# Redesigning a minibinder against a GUN4 domain

Our target is a GUN4 domain-containing protein from Nostocales, possibly a single domain of it: MEQLIWGITGKPPERKPKPPPVIQADDLSSEKGVNYTRLRDLLAAGEWKEADEETLAVMLKASGSKEGNNFTQSISIFPCTDLRTIDQLWVKYSDGRFGFSVQKKIYLSVGGKADGEYYKEVWEKFGERVGWRVKENWISDSDIAFNTSAHEGHLPCAYRFVESFFGSEEEVLFSRVETCEV

And here is our starting minibinder, 73 residues long: SRFNKRYGNFTDKELLQELQFMLEGAQRIAKVSKDFFEQAKDILRDFRNYVRENGVEIPPELDRKVDELLAQN

This is the structural model for those sequences.
């Protein structure tokens, strides 16, 4: 009865739904109860500037405590699960162009050591390779390229403006990325 | 000073560039964490003093921007 009535109403045939893309679900795990849904959604939408800002925000949250923690002291013990979650999202939604793991590989390729020590000449070569240093000058905040035409490893970069504040050695993040096997 | 390990061999230009980066970093932190912003202001104040102690003249426009940020709640 219902099928006959439906056919009589003359409804246009619906298009067959496309099969969903065969993609692996995102792992949003956190050791600290941090919600990575907004970061994932921003990266999936290609909102690179907002994703970079959100990356800093979730790193501050995941650095292990409420107000009062020194950010830099927290980076050397940053939760590996959270670091991996952040990086995997960046790598996935940038098709391998961006992420802390991409930046670490580039840093090592220019002679960097993931030992938490600062090597000025190596850091300058790294900066050139990721597009943070152009014609021997470090780019300003307004010069950051929030698009996939940027150099490999150009993003995330908000932590670059923050890392030196908290008394960190510049390479502490890459040392942690190495330790966490991210 | 705690800054000498990293910045002791920086040129005047490089110290001024770093001060600019710290200003920009503090502006970013201000958007996302009041507590870390208060910490960032303390460090920014100390680093600007470090730059002055090294005999580096800070351009007035940069110096004013730092003052404005340090006055922000």
């Amino acid at each position: 009865m219902e099928q006959l009535i439906w056919g009589i109403t003359g409804k246009p045939p619906e298009r067959k739904p496309k099969p969903p893309p065969v993609i692996q679900a995102d792992d949003l795990s956190s050791e600290k109860g941090v919600n990575y849904t907004r970061l994932r959604d921003l990266l999936a939408a290609g909102e690179w500037k907002e994703a970079d800002e959100e990356t800093l925000a979730v790193m501050l949250k995941a650095s292990g405590s409420k107000e009062g923690n020194n950010f830099t002291q927290s980076i050397s013990i940053f939760p590996c699960t959270d670091l991996r979650t952040i990086d995997q999202l960046w790598v996935k939604y940038s098709d391998g162009r961006f992420g802390f793991s991409v930046q670490k590989k580039i840093y090592l390729s220019v002679g960097g050591k993931a030992d938490g020590e600062y090597y000025k000449e190596v850091w300058e070569k790294f900066g050139e390779r990721v597009g943070w240093r152009v014609k021997e000058n470090w780019i300003s905040d307004s010069d950051i390229a929030f698009n996939t035409s940027a150099h490999e490893g150009h993003l995330p970069c908000a932590y670059r403006f923050v890392e030196s504040f908290f008394g960190s050695e510049e390479e502490v993040l890459f040392s942690r990325v190495e330790t966490c096997e991210v | 000073s705690r800054f000498n390990k990293r910045y002791g061999n920086f040129t005047d230009k490089e110290l001024l560039q770093e001060l600019q980066f710290m200003l920009e970093g503090a502006q970013r932190i201000a958007k996302v964490s009041k507590d870390f912003f208060e910490q960032a202001k303390d460090i920014l104040r100390d680093f600007r003093n470090y730059v002055r102690e090294n005999g580096v003249e800070i351009p007035p426009e940069l110096d004013r921007k730092v003052d404005e940020l340090l006055a922000q709640n």

Let's walk through the site. The binder's second and third helices cover a hydrophobic stretch of the target that includes Leu60, Phe161, Phe165 and Phe166. The target also offers charged partners, among them Glu117, Lys120 and Asp141. Every structure and binding effect we discuss is computed rather than measured. We compare each mutant with the baseline, the best design so far.

## E24Q+R28E

Binder Glu24 and Arg28 both touch target Phe161, and Arg28 also reaches target Leu56 and Ala158 and forms a salt bridge with Asp141. Predicted affinity following these substitutions turns out lower. Gln24 touches target Asp141 and Phe161, but Glu28 keeps only Leu56. Reversing the charge near an aspartate is the likely cost, though neither substitution is tested alone.

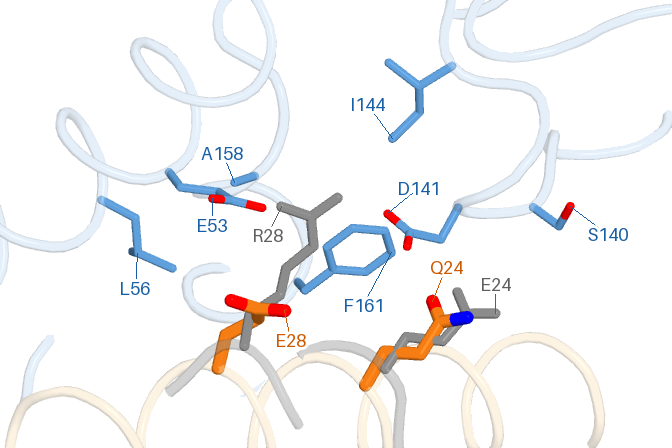
E24Q+R28E near target Leu56, Asp141 and Phe161, with old side chains gray, new ones orange and target residues blue. These views use one predicted model apiece and draw its polar contacts as dashes; the discussion ignores those that don't recur across predictions.

## A26V

Binder Ala26 rests against target Phe165. Evaluated in the model, valine neither helps nor hurts binding. It meets the same ring, so the extra bulk seems to add little.

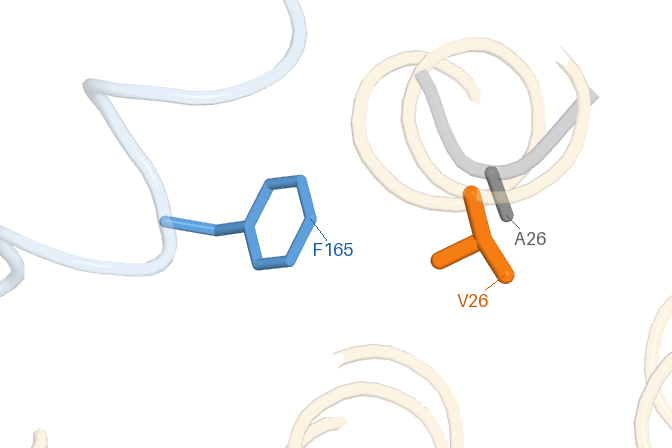
A26V beside target Phe165.

## I29L

Binder Ile29 sits among target Val162, Phe165 and Phe166. Basically, leucine leaves predicted binding where it was. It keeps those partners, suggesting that this patch accepts either branching pattern.

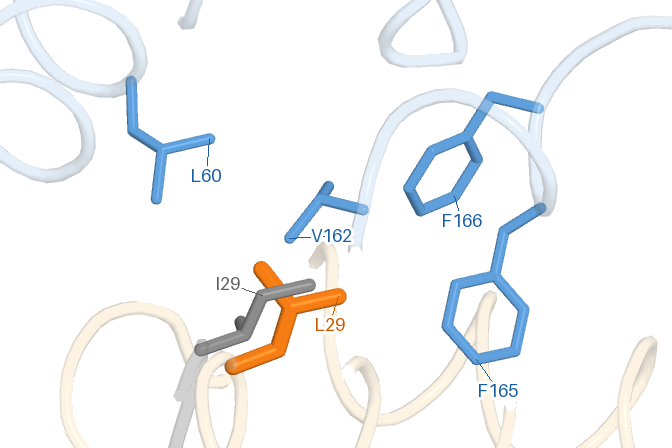
I29L among target Val162, Phe165 and Phe166.

## F21R+D35A

Binder Phe21 lies against target Trp138, Arg160 and Phe161, while binder Asp35 grazes target Lys66. This mutant yields about equal predicted affinity. Ala35 has no lasting contact. Arg21 makes a salt bridge with target Glu163 and hydrogen bonds with Ser164 and the Arg160 backbone, gains perhaps offset by leaving Trp138 and approaching Arg160's positive charge.

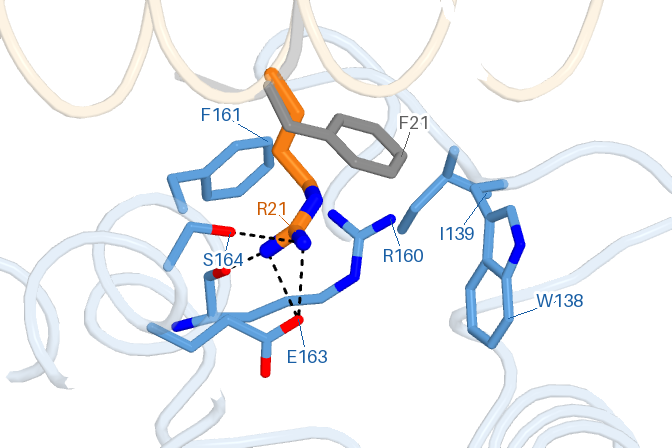
F21R near target Trp138, Arg160 and Glu163.

## F21M+S33D

Again we replace binder Phe21, beside target Trp138, Arg160 and Phe161, now along with binder Ser33, a loop residue that brushes target Leu60. The binder is predicted to bind more readily, and this mutant becomes our baseline. Met21 keeps the ring's partners, Asp33 hydrogen-bonds to target Ser65, and binder Gln17 gains a hydrogen bond to target Asn137. A flexible hydrophobic side chain or the new polar contacts could explain the gain; we cannot divide the credit.

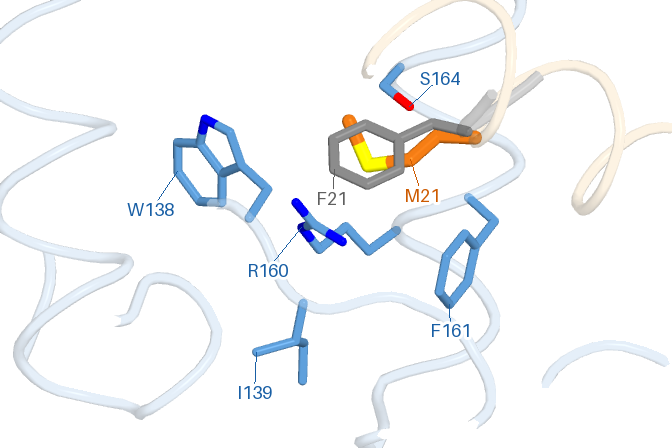
F21M near target Trp138, Arg160 and Phe161.

## E24F+D33N

Binder Glu24 touches target Phe161 and hydrogen-bonds to the backbone of target Asp141, while binder Asp33 bonds to target Ser65. For modelled binding, this pair is harmful. Phe24 lies against target Ser140, Asp141 and Phe161, and Asn33 against Leu60. Both hydrogen bonds disappear, and either loss might matter.

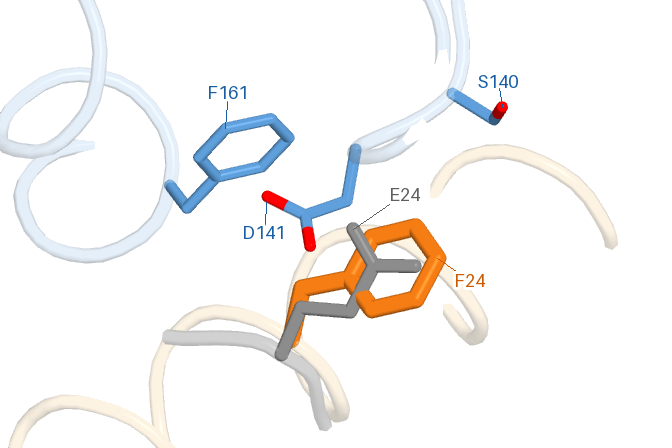
E24F near target Ser140, Asp141 and Phe161.

## R6H+L44F

Arg6, in the binder's first helix, touches target Tyr118 and Ser168 and pairs with Glu171. Binder Leu44 meets target Phe165. Computed affinity after these substitutions comes out lower. His6 retains only Tyr118, and Phe44 hardly reaches Phe165, so the lost salt bridge or poorer packing may be responsible.

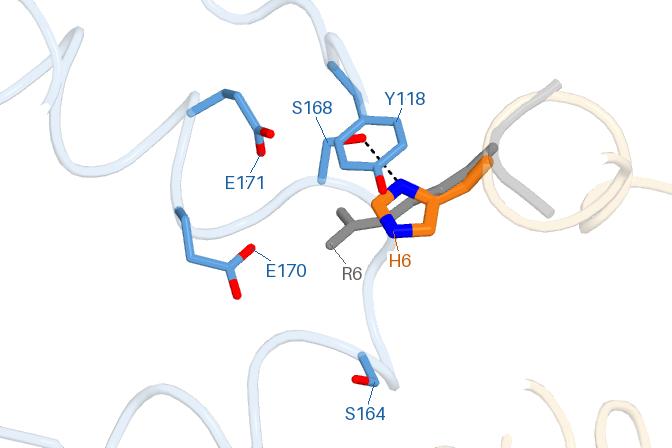
R6H near target Tyr118, Ser168 and Glu171.

## D35Y+I43E

In the binder's third helix, Asp35 skims target Ser65 and Lys66, and Ile43 contacts target Phe165 and Phe166. On evaluation, the pair neither helps nor hurts predicted binding. Tyr35 hydrogen-bonds to the target backbone at Gly68 and Asn69, while Glu43 loses Phe166. The effects might cancel, or both might be small.

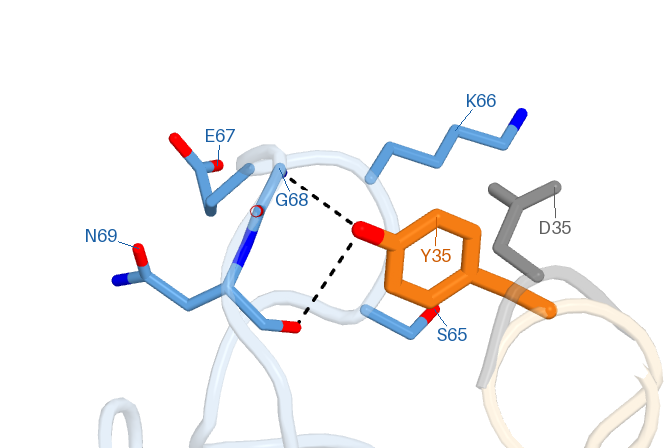
D35Y near target Ser65, Gly68 and Asn69.

## D35Y

Now we change only binder Asp35, at the fringe of target Ser65 and Lys66. Essentially, tyrosine moves predicted binding neither up nor down. The same backbone bonds form, perhaps merely replacing bonds to water. This suggests that I43E has little effect either.

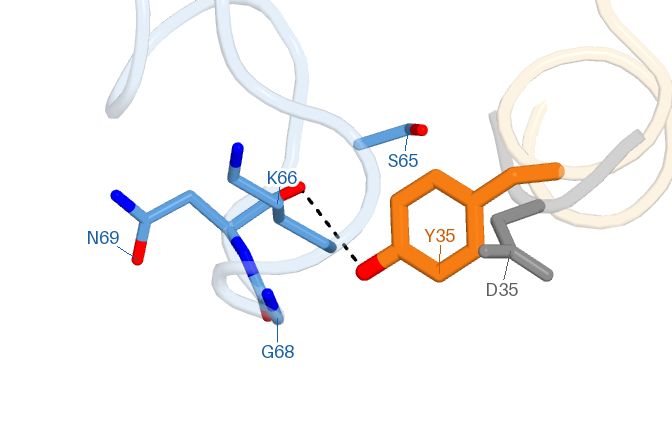
D35Y beside target Ser65, Lys66, Gly68 and Asn69.

## D35Y+Q72K

Here the same substitution at the lightly engaged Asp35 joins one at binder Gln72, a loop residue with no stable target partner. The result is rough parity in predicted affinity. Tyr35 again bonds to the target backbone, and Lys72 finds no partner. Our baseline remains F21M+S33D.

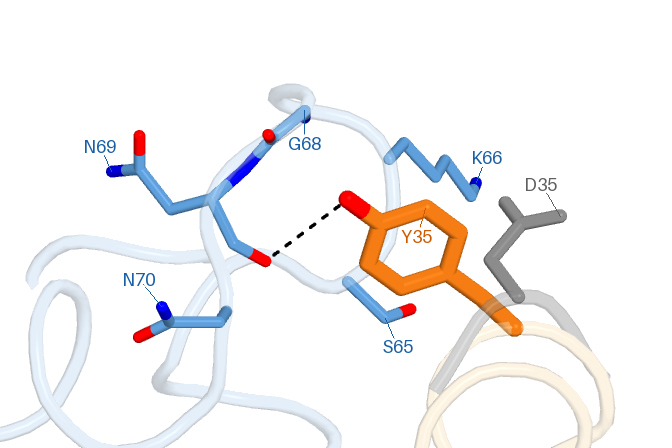
D35Y near target Gly68, Asn69 and Asn70.

## E14Y

Glu14, in the binder's second helix, forms a salt bridge with target Lys120, although it also lies near target Glu124. With tyrosine, the binder is expected to bind far less readily. Tyr14 only grazes target Arg133, and binder Glu18, Arg28 and Ile29 lose contacts too. The salt bridge apparently outweighs any repulsion from Glu124.

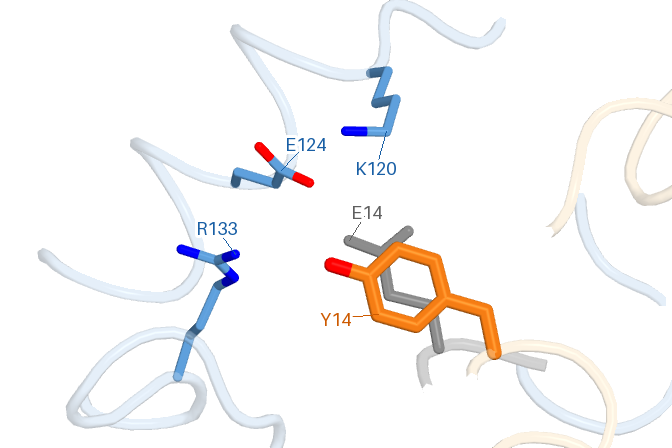
E14Y near target Lys120, Glu124 and Arg133.

## F3Y+R6Y

Binder Phe3 has no regular target contact, whereas binder Arg6 meets target Tyr118, Ser168 and Glu171. For predicted binding, these substitutions are very harmful. Tyr3 stays unengaged, and Tyr6 touches target Tyr118, Ser168 and Glu169 but cannot form a salt bridge. As with histidine, we suspect the missing positive charge, though neither mutant isolates it.

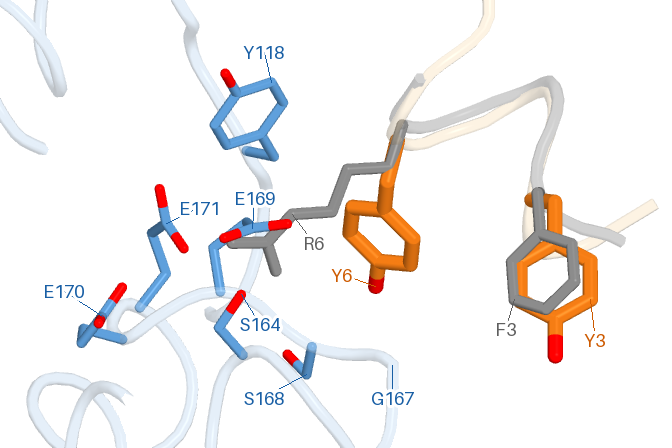
F3Y+R6Y with target Tyr118, Ser168, Glu169 and Glu171.

## K13L+D35L

Binder Lys13 hydrogen-bonds to target Asn137, and binder Asp35 brushes target Ser65 and Lys66. Predicted affinity with the two leucines turns out lower. Leu13 loses touch with the target, while Leu35 rests on Ser65. Since position 35 tolerates other substitutions, the lysine's lost bond is the likelier cause.

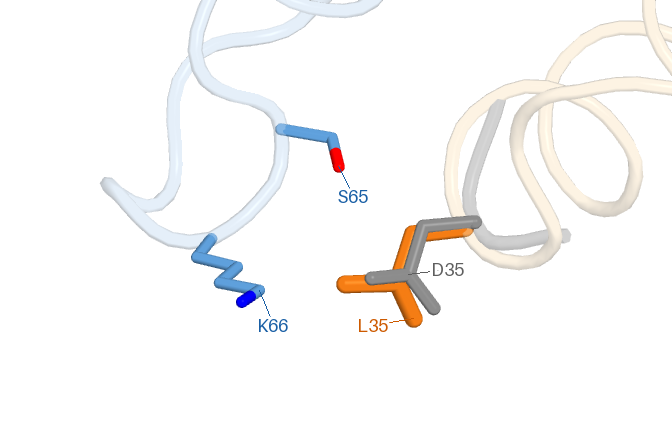
D35L beside target Ser65 and Lys66.

## D33N

Binder Asp33, which hydrogen-bonds to target Ser65, now changes alone. Evaluated by computation, asparagine helps binding, and we carry it into the baseline. Asn33 trades that bond for contact with target Leu60, and elsewhere binder Arg6 gains a salt bridge with target Glu170. A neutral amide may sit more comfortably than a charge beside leucine. Looking back, this points to Phe24 as the liability in E24F+D33N.

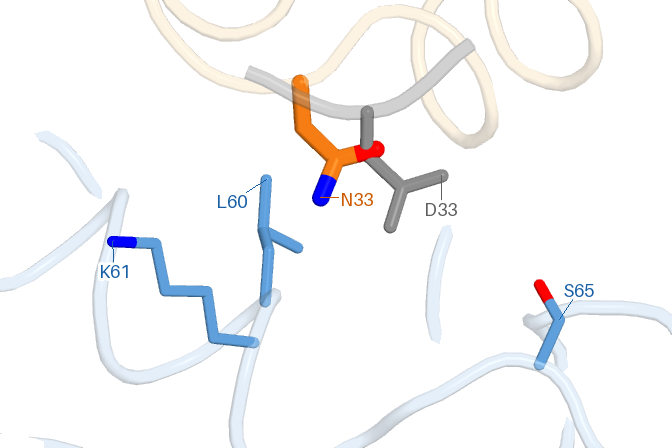
D33N near target Leu60, Lys61 and Ser65.

## M21R+V32K

In this baseline, binder Met21 contacts target Trp138, Ile139 and Phe161, and binder Val32 contacts target Leu56 and Ala57. Basically, the pair pushes predicted binding sharply downward. Arg21 makes hydrogen bonds but leaves Trp138 and Ile139 and sits near the like charge of target Arg160. Lys32 brings a charge to target Leu56, Ala57 and Leu60. Because Arg21 is tolerated in F21R+D35A, we might suspect Lys32, but the backgrounds differ.

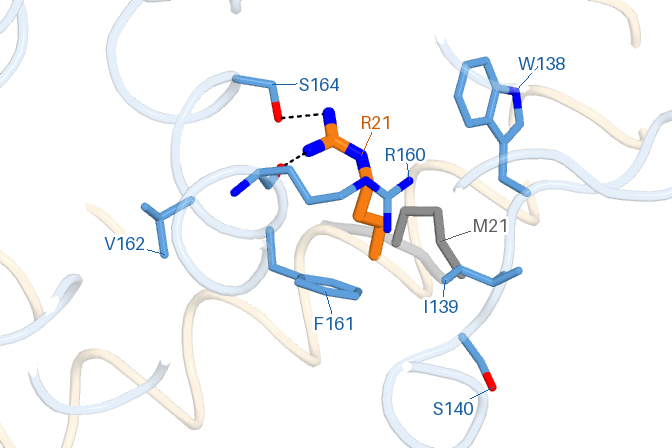
M21R near target Trp138, Arg160 and Phe161.

## Q17E

Binder Gln17 lies along target Asn137 and Trp138, hydrogen-bonding to the latter's backbone. This mutant gives a loss in predicted affinity. Glu17 keeps a backbone bond but loses the packing, so this target loop seems to prefer a neutral amide.

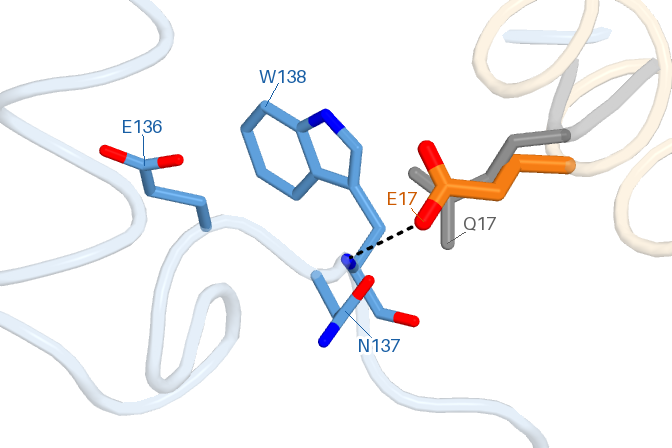
Q17E beside target Glu136, Asn137 and Trp138.

## V32Y

Binder Val32 nestles against Leu56 and Ala57 on a target helix. With tyrosine here, the modelled binder binds much less readily. Tyr32 touches target Ala57 and Leu60, and distant contacts from binder Arg6, Phe10 and Gln17 disappear. The large ring may shift how the whole binder sits.

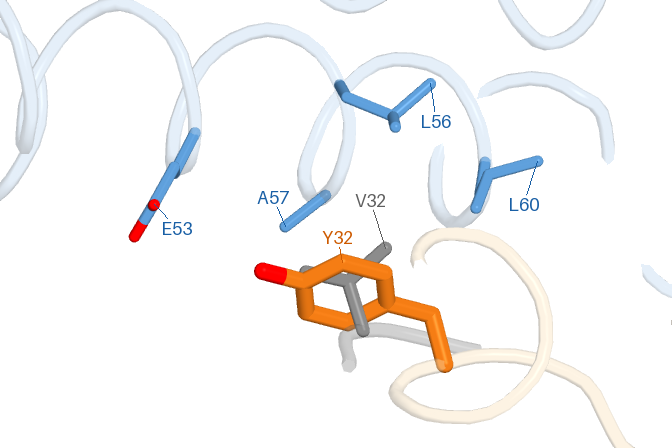
V32Y near target Leu56, Ala57 and Leu60.

## E18A

Binder Glu18 leans on target Phe161. For predicted binding, trimming it to alanine is harmful. Ala18 makes no lasting target contact, probably because it is too short, and binder Phe10 and Arg28 also lose contacts.

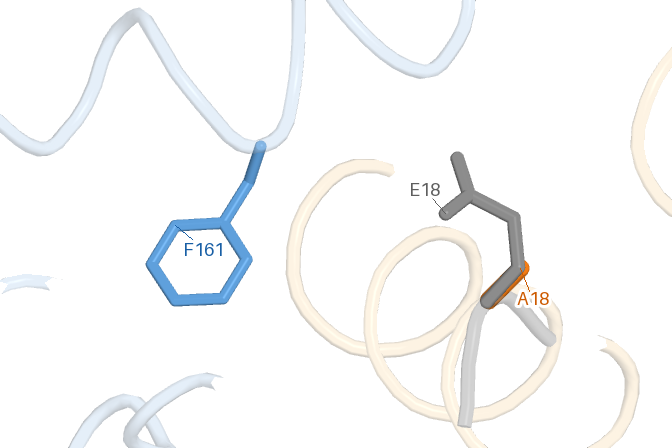
E18A beside target Phe161.

## What the predictions favor

Our best design carries F21M+S33N relative to the start, with position 33 reached by way of aspartate. It is predicted to bind far better than the starting design, and its interface is modelled with confidence.

Here is its sequence: SRFNKRYGNFTDKELLQELQMMLEGAQRIAKVNKDFFEQAKDILRDFRNYVRENGVEIPPELDRKVDELLAQN

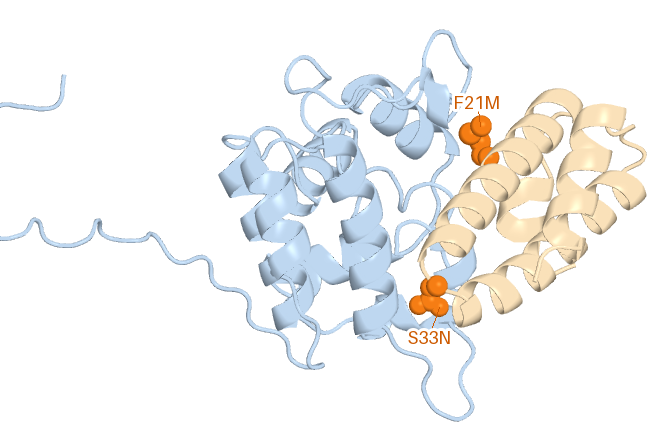
The final complex, with the target pale blue, the binder pale orange and the side chains of F21M+S33N as orange spheres.

So what does this target want? The predictions favor a hydrophobic center, with binder Met22, Ile29, Phe36, Ala40 and Ile43 covering the surface around target Leu60, Phe165 and Phe166. Alongside it, they favor a compact valine at binder position 32 and neutral asparagine at 33. Methionine suits position 21, though its own contribution is never isolated.

Around that center, they favor keeping the binder's polar partnerships: acidic Glu14 with target Lys120, the Gln17 amide with target Trp138, and the long Glu18 side chain reaching target Phe161. Paired substitutions suggest, less firmly, keeping positive charges at binder positions 6, 13 and 28, and glutamate at 24.

They argue against aromatic bulk at binder positions 14, 24 and 32, and possibly against charge at 32. Positions 26, 29 and 35 show some tolerance, and Tyr35 reminds us that extra hydrogen bonds need not raise predicted affinity.